Engineer: The target is a nuclear transport factor 2 family protein from Sphingobacteriaceae, possibly a single domain, and the binder is a nanobody.

Target sequence: MDAAVTTYIDALNYGKIKGLSAVLDQDLKFTVSQGQTILNYNKTQMIESLKAQENIVQNCKTDYTMIESNPGQAIAKVTMKYDGFSKVNFVTLSNTSKGWKITNISSSYN

Starting binder: QVQLVESGGGLVQPGGSLRLSCAASGFTSSLKTVAWFRQAPGKEREGVSWLKTGDGSTTYVDSVKDRFTISRHNANNTVYLQMNMLKPEDTAIYYCAASDLNVKIGIMLDFFYWGQGTQVTVSS

Backbone model:
């Protein structure tokens, strides 16, 4: 499960798209909240957005913590720190027959 | 789904001008931020200019202030970058980007839609 989160962080920070699709569930739900606005994207939309920035290094420091973990499910809090603000992603993982998969990402914009 | 296509790049002499165009198609009514980015050879992609569609406010990096103007023509869903007094250091691939969010400066990841880029070369 740490490997799936690290793969996601590498895609965010360094544009390293290789292996990203394999750690995302086919029915991934990616939700972004900003103020009273809620936007939903699917796996294809998320991958296409990140591919457009392939190999681009983001100017932020990213840390994560596992805030919930059991044999079948985990939740990671991924914090991206920019100069003067942060973006927080709650990442839900499930242990499937094909390994740990990210099933939901909830992102908020500080 | 939103698609962006840039045009208007080319070779220009120092001191010259170019106008870049970014044609948007698809579900463009939800867009809240449009921007131009550029990437010079061997350098990181950097923001150049941002436009908020809600109030029309614009932001520029210091290196292009008073030389570049971002604008939007709603009737044809086109965003422009007028580039005047061009310098060799403006040589780069220029990318149009857009988001359904009010994107804070410095968060490139929140631009979900990107064009393929158009080359601008400033050389005598």
């Amino acid at each position: 499960m740490d490997a799936a989160v690290t793969t996601y962080i590498d895609a965010l920070n360094y544009g390293k798209i290789k292996g990203l699709s394999a750690v995302l569930d086919q029915d991934l739900k990616f939700t972004v909240s900003q103020g009273q606005t809620i936007l939903n994207y699917n796996k294809t939309q998320m991958i296409e957005s990140l591919k457009a920035q392939e190999n681009i290094v983001q100017n932020c420091k990213t840390d994560y913590t596992m805030i919930e973990s059991n044999p079948g499910q985990a939740i990671a809090k991924v914090t991206m720190k920019y100069d003067g603000f942060s973006k927080v992603n709650f990442v839900t993982l499930s242990n499937t027959s094909k390994g740990w998969k990210i099933t939901n990402i909830s992102s908020s914009y500080n | 789904q939103v698609q962006l296509v840039e045009s208007g790049g080319g070779l220009v002499q120092p001191g010259g001008s170019l106008r870049l165009s970014c044609a948007a198609s698809g579900f463009t009514s939800s867009l809240k931020t449009v921007a131009w980015f550029r990437q010079a050879p061997g350098k990181e992609r950097e923001g150049v200019s941002w436009l908020k569609t809600g109030d029309g406010s614009t932001t520029y990096v210091d290196s292009v202030k008073d030389r570049f103007t971002i604008s939007r023509h709603n009737a044809n869903n086109t965003v422009y970058l007028q580039m005047n007094m061009l310098k060799p250091e403006d040589t780069a691939i220029y990318y149009c980007a857009a988001s359904d969010l009010n994107v804070k400066i410095g968060i490139m990841l929140d631009f979900f839609y990107w064009g393929q880029g158009t080359q601008v070369t400033v050389s005598s």

How does it sit?

Analyst: All structures and outcomes here are model predictions, not measurements. Numbering is sequential along each chain, with no antibody scheme. CDR3 makes most of the contacts, lying across the target's strands and a helix. Its Leu109 reaches target Leu12, Gln58 and Met80, and its Asp110 forms a salt bridge with target Lys87. Binder Lys32 in CDR1 hydrogen-bonds to target Thr37, while framework Gln1, Arg45 and Trp114 also touch the target.

Engineer: Take the binder mutant p.Asn102Phe/p.Phe112Trp. Asn102's backbone hydrogen-bonds to target Gln34, and Phe112 rests against target Phe30, Tyr41 and Ser49.

Analyst: It is expected to reduce affinity. The backbone bond survives and tryptophan adds target Gln45 and Met46, but binder Arg45 loses its bond to target Ala52's backbone, and binder Lys104 leaves target Phe85. The extra bulk may shift the binder, though neither edit is isolated.

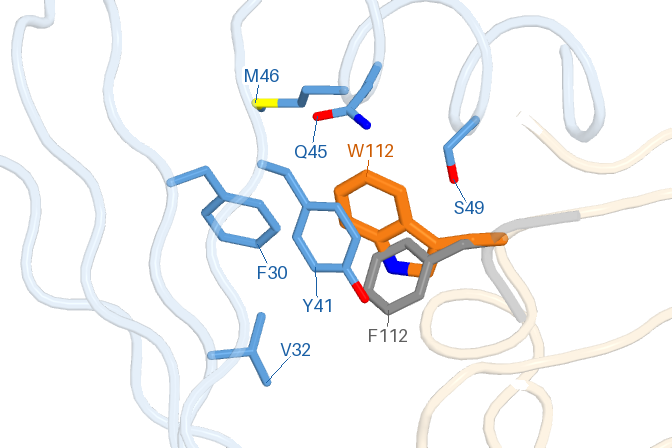
The p.Phe112Trp edit near target Phe30, Tyr41 and Met46, with the old side chain gray, the new one orange and target residues blue. The close-ups each come from a single predicted structure, whose polar contacts are dashed; a bond that most other predictions lack is treated as absent in the text.

Engineer: What about p.Phe112Tyr alone, at that same site?

Analyst: Predicted affinity is essentially unchanged, so the start remains the running best. Tyrosine keeps target Tyr41 and Ser49 but loses Phe30. The added hydroxyl seems tolerated.

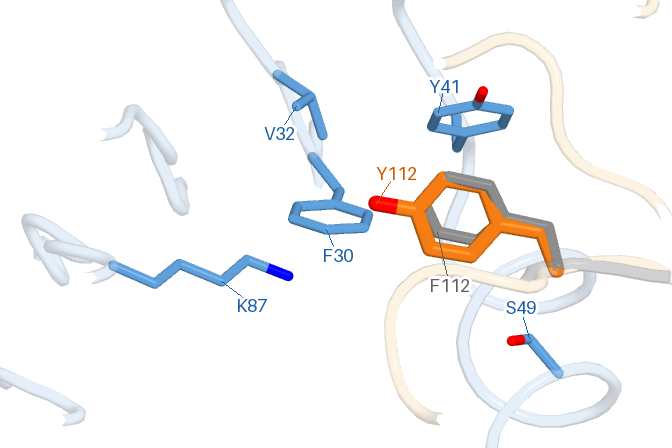
The p.Phe112Tyr edit with target Phe30, Tyr41 and Ser49.

Engineer: And p.Leu109Phe, where leucine meets target Leu12, Gln58 and Met80?

Analyst: That is expected to reduce affinity sharply. The ring keeps target Leu12 and Gln58 but trades Met80 for Lys87, and its backbone bonds to target Gln53. A flat, larger side chain probably fits this mostly nonpolar site less well.

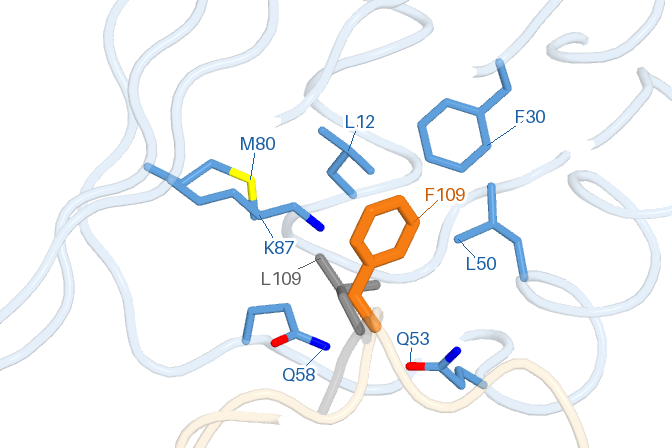
The p.Leu109Phe edit with target Leu12, Gln58, Met80 and Lys87.

Engineer: In p.Lys104Arg/p.Ile107Val, both old residues touch target Phe85, and Ile107 also touches target Tyr82.

Analyst: The pair is expected to enhance affinity and becomes the running best. Both positions keep their partners, so the contacts offer no clear explanation. Arginine's flat guanidinium may suit an aromatic neighbor, or the smaller valine may settle more easily.

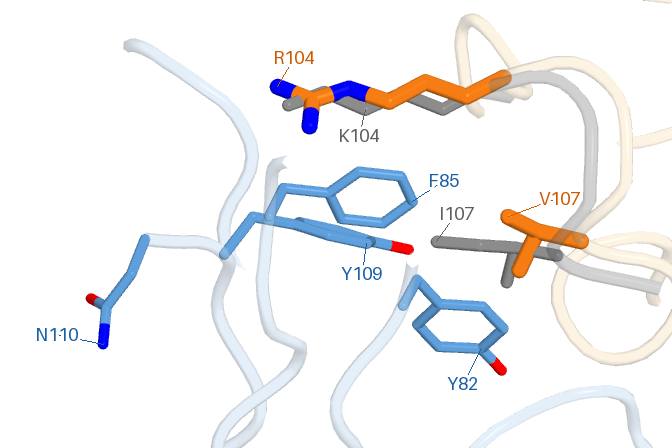
The p.Lys104Arg/p.Ile107Val edits with target Tyr82 and Phe85.

Engineer: On that background, consider p.Leu101Ile/p.Leu109Phe. Leu101 covers target Val32, Gln34 and Leu39. Leu109 has its earlier partners, plus a backbone bond to target Gln58.

Analyst: This mutant is expected to reduce affinity. Isoleucine exchanges target Leu39 for target Tyr109. Phenylalanine keeps the backbone bond and lies against target Leu12, Phe30, Leu50 and Lys87, again missing Met80. That echoes the single edit, although isoleucine's share is unknown.

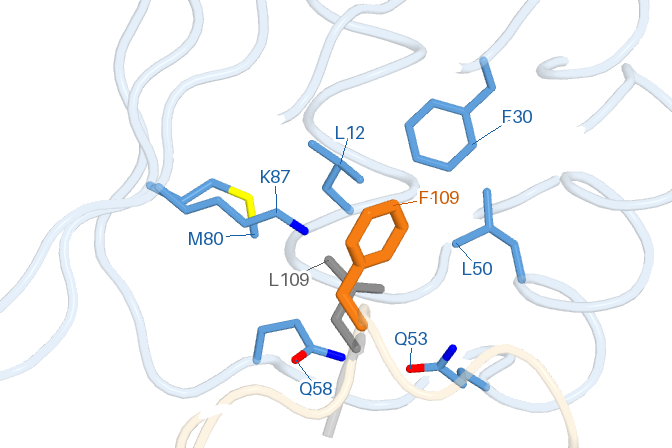
The p.Leu109Phe edit with target Leu12, Phe30, Leu50 and Met80.

Engineer: How about p.Asp110Trp/p.Phe112Met? Asp110 pairs with target Lys87 and now hydrogen-bonds to target Tyr109. Phe112 contacts target Phe30, Tyr41, Gln45 and Ser49, with a backbone bond to Ser49.

Analyst: A large reduction in affinity is expected. The binder cannot be placed reliably, so there are no new contacts to describe. Removing a salt bridge and replacing an aromatic ring could each contribute.

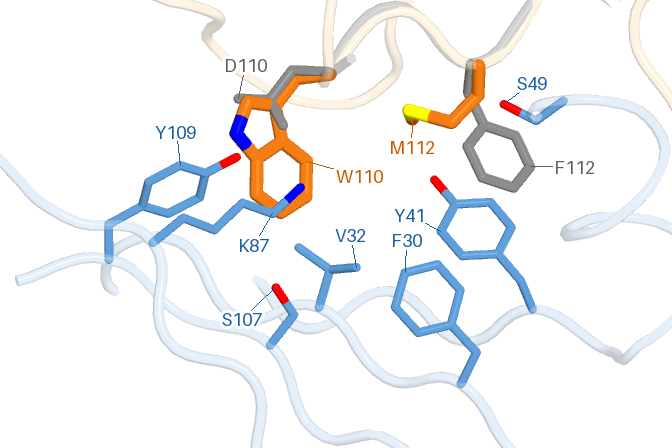
The p.Asp110Trp/p.Phe112Met edits, overlaid on the earlier design's pose, with target Tyr41, Lys87 and Tyr109.

Engineer: Now p.Arg104Thr/p.Tyr113Phe. Arg104 leans on target Phe85, while Tyr113 only grazes target Tyr41.

Analyst: Together they are expected to reduce affinity. Neither new residue holds a lasting contact, and binder Leu109 loses its backbone bond to target Gln58. Threonine may be too short to reach Phe85, but the missing hydroxyl at 113 could also matter.

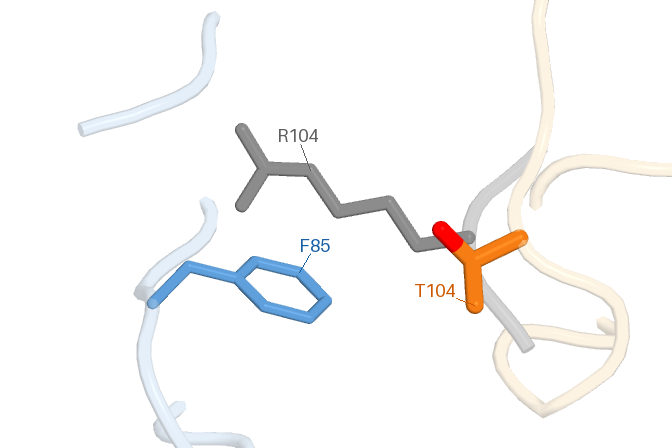
The p.Arg104Thr edit with target Phe85.

Engineer: What does p.Leu109Gln do to the leucine's site by target Leu12, Gln58 and Met80?

Analyst: It is expected to reduce affinity greatly. Glutamine keeps target Met80 and hydrogen-bonds to Tyr82, Lys87 and, through its backbone, Gln53, but loses Leu12 and Gln58. The new bonds probably cannot repay the cost of burying a polar amide and giving up leucine's packing.

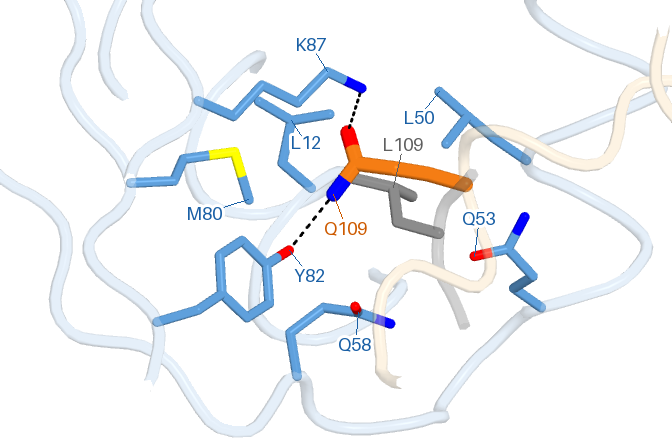
The p.Leu109Gln edit with target Leu12, Met80, Tyr82 and Lys87.

Engineer: Suppose p.Phe112Tyr comes back, now alongside Arg104 and Val107. Phe112 touches target Phe30, Tyr41, Gln45 and Ser49.

Analyst: Here it is expected to enhance affinity, and it joins the running best. Tyrosine retains only target Tyr41 and Ser49, without the backbone bond, so the contacts don't account for the gain. Since the edit is neutral in the starting design, its value seems to depend on the surrounding loop.

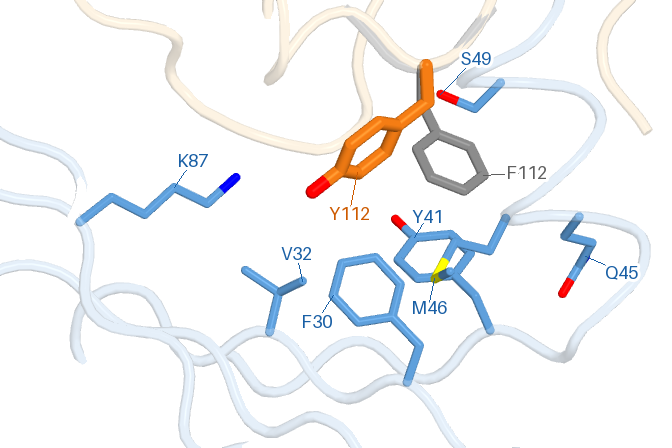
The p.Phe112Tyr edit with target Phe30, Tyr41, Gln45 and Ser49.

Engineer: And p.Leu101Ser, replacing the leucine over target Val32, Gln34 and Leu39?

Analyst: Expect it to reduce affinity. Serine merely brushes target Gln34 and Leu39, and binder Leu109 loses its bond to target Gln58. Contacts appear elsewhere, including binder Tyr112 with target Phe30, but apparently do not replace the nonpolar cover on those strands.

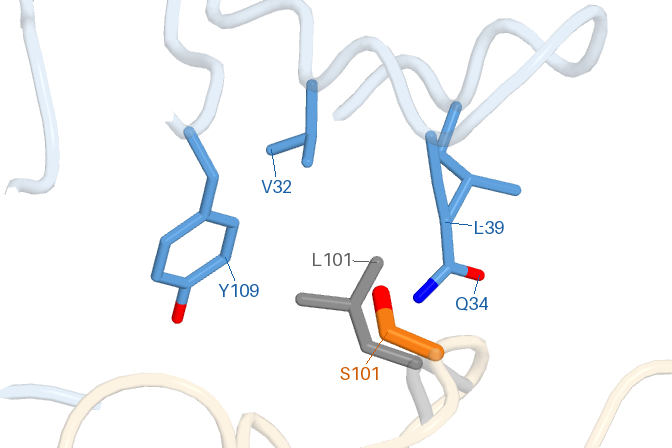
The p.Leu101Ser edit with target Val32, Gln34 and Leu39.

Engineer: In p.Asp100Glu, the aspartate touches target Leu39 and hydrogen-bonds to target Tyr41.

Analyst: The edit is expected to enhance affinity and is carried into the running best. Glutamate keeps both interactions and also lies against Tyr41. Its extra methylene plausibly adds packing while preserving the carboxylate's bond.

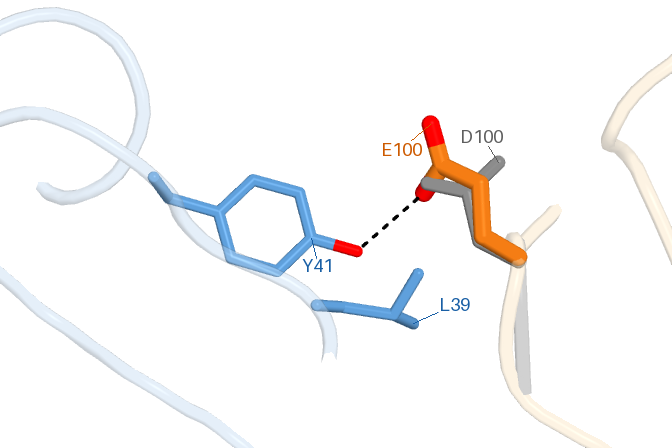
The p.Asp100Glu edit with target Leu39 and Tyr41.

Engineer: What of p.Met108Ala/p.Tyr112Phe? Met108 contacts target Gln53 and Ile56, with a backbone bond to Gln53. Tyr112 sits by target Tyr41 and Ser49.

Analyst: This one is expected to reduce affinity substantially. Alanine keeps only the backbone bond, while phenylalanine regains target Phe30. Despite new backbone bonds nearby, losing methionine's packing and undoing the favorable tyrosine edit may both be costly.

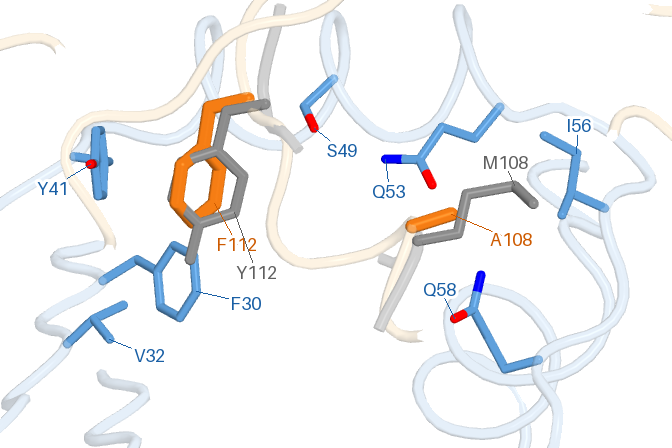
The p.Met108Ala/p.Tyr112Phe edits with target Phe30, Tyr41, Gln53 and Ile56.

Engineer: Consider p.Leu101Asn/p.Arg104His. Leu101 spans target Val32, Gln34 and Leu39, and Arg104 meets target Phe85.

Analyst: Predicted affinity falls steeply. Asparagine touches only target Gln34, while histidine contacts target Phe85 and Tyr109. Binder Lys32 and Leu109 also lose hydrogen bonds. As with serine, a polar residue at 101 seems a poor match, though histidine may share the cost.

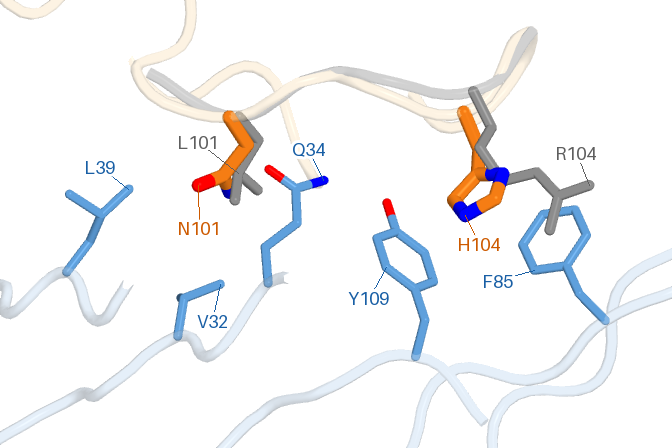
The p.Leu101Asn/p.Arg104His edits with target Val32, Gln34, Leu39 and Phe85.

Engineer: How does p.Leu109Phe/p.Tyr112Arg fare? Leu109 contacts target Leu12, Gln58 and Met80, and Tyr112 contacts target Tyr41 and Ser49.

Analyst: It is expected to reduce affinity heavily, and no dependable binding arrangement emerges. Phenylalanine at 109 is already unfavorable alone in the starting design, and a positive charge replacing the ring at 112 may compound that.

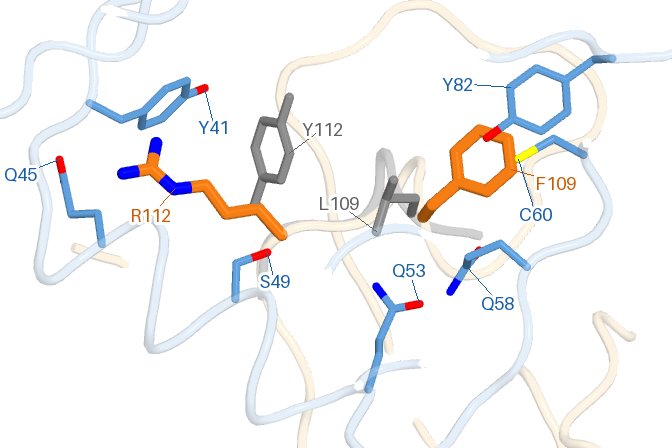
The p.Leu109Phe/p.Tyr112Arg edits, overlaid on the earlier design's pose, with target Tyr41, Ser49 and Gln58.

Engineer: And p.Arg104Phe/p.Met108Arg, where Arg104 touches target Phe85 and Met108 touches target Gln53 and Ile56?

Analyst: The combination is expected to reduce affinity by a wide margin. Phenylalanine contacts target Phe85 and Tyr109. Arginine keeps target Ile56 but leaves Gln53, bonding with Val57's backbone and Gln58. Binder Leu109 loses target Met80, suggesting a displaced loop, though either edit could be responsible.

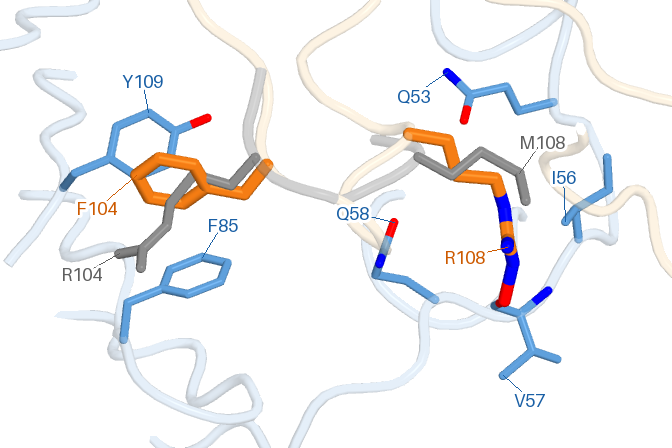
The p.Arg104Phe/p.Met108Arg edits with target Ile56, Val57, Gln58 and Phe85.

Engineer: What happens with p.Leu109Trp, at the site formed by target Leu12, Gln58 and Met80?

Analyst: Again, a large reduction in affinity is expected. Tryptophan contacts target Gln58, Met80 and Tyr82 but misses Leu12, and its backbone bonds to target Ser49 and Gln53 instead of Gln58. Keeping Met80 is apparently insufficient: each replacement loses part of leucine's set of partners.

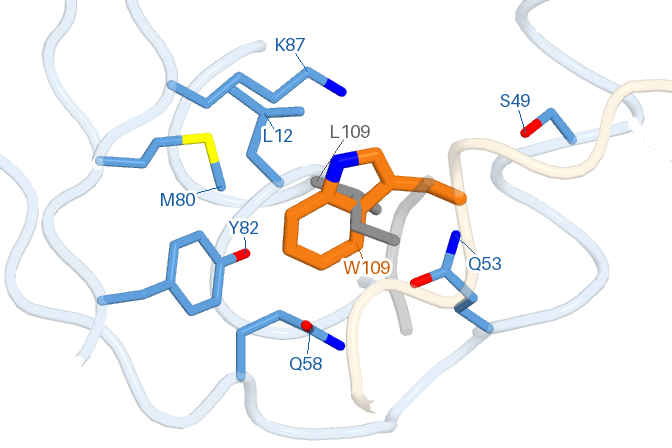
The p.Leu109Trp edit with target Leu12, Gln58, Met80 and Tyr82.

Engineer: Then p.Tyr113Val, where tyrosine only skims target Tyr41?

Analyst: It is expected to reduce affinity strongly. Valine has no persistent contact, and binder Glu100 stops packing against target Tyr41, although binder Tyr112 gains target Phe30 and Lys87. These changes hardly explain so large an effect. Tyr113 may help support the loop's shape.

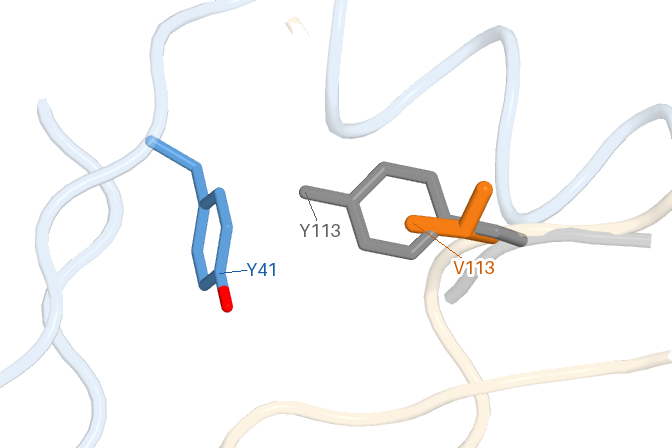
The p.Tyr113Val edit with target Tyr41.

Engineer: And p.Tyr112Gln, replacing the ring beside target Tyr41 and Ser49?

Analyst: That is expected to reduce affinity greatly. Glutamine hydrogen-bonds to target Tyr41 but loses the ring's packing. Binder Glu100 also loses packing against target Leu39 and Tyr41, as does binder Met108 against target Gln53. The ring probably helps seat its neighbors.

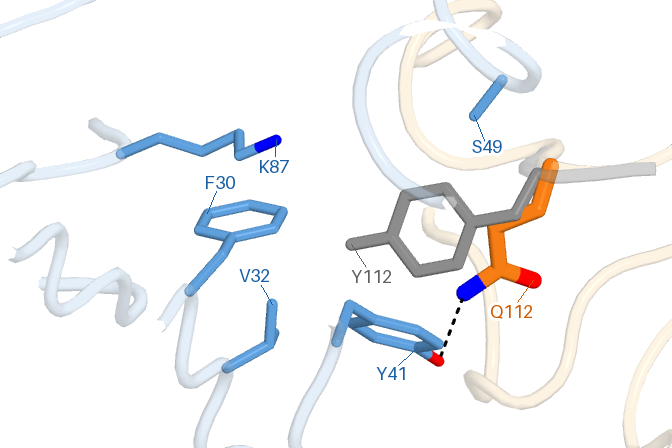
The p.Tyr112Gln edit with target Phe30, Tyr41 and Ser49.

Engineer: Which design is best overall?

Analyst: The one carrying p.Asp100Glu/p.Lys104Arg/p.Ile107Val/p.Phe112Tyr. Its interface is modelled with confidence, and these edits are expected to enhance affinity greatly over the start.

Final binder: QVQLVESGGGLVQPGGSLRLSCAASGFTSSLKTVAWFRQAPGKEREGVSWLKTGDGSTTYVDSVKDRFTISRHNANNTVYLQMNMLKPEDTAIYYCAASELNVRIGVMLDFYYWGQGTQVTVSS

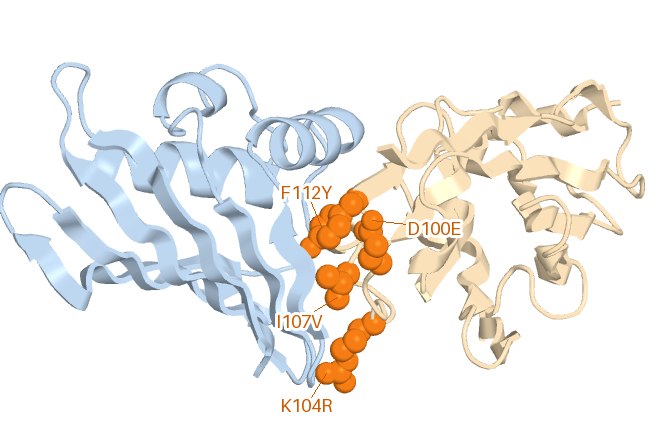
The whole final complex, with the target pale blue, the binder pale orange and side chains differing from the start as orange spheres.

Engineer: So what does this target want from a binder?

Analyst: The predictions favor a closely fitted CDR3 with conservative edits. They favor leucine at binder position 109, against target Leu12, Gln58 and Met80, and leucine at 101, over target Val32 and Leu39. Position 112 suits an aromatic ring, with tyrosine preferred in the edited loop, and 100 suits glutamate reaching target Tyr41. Arg104 and Val107 are favored as a pair beside target Phe85. Binder Met108 by target Ile56 and binder Asp110 by target Lys87 look worth keeping, though neither is changed alone, and Tyr113 matters despite its slight contact.

The predictions argue against bulky rings or glutamine at 109, small polar residues at 101, nonaromatic residues at 112 and valine at 113. New hydrogen bonds do not appear to compensate for lost nonpolar packing here.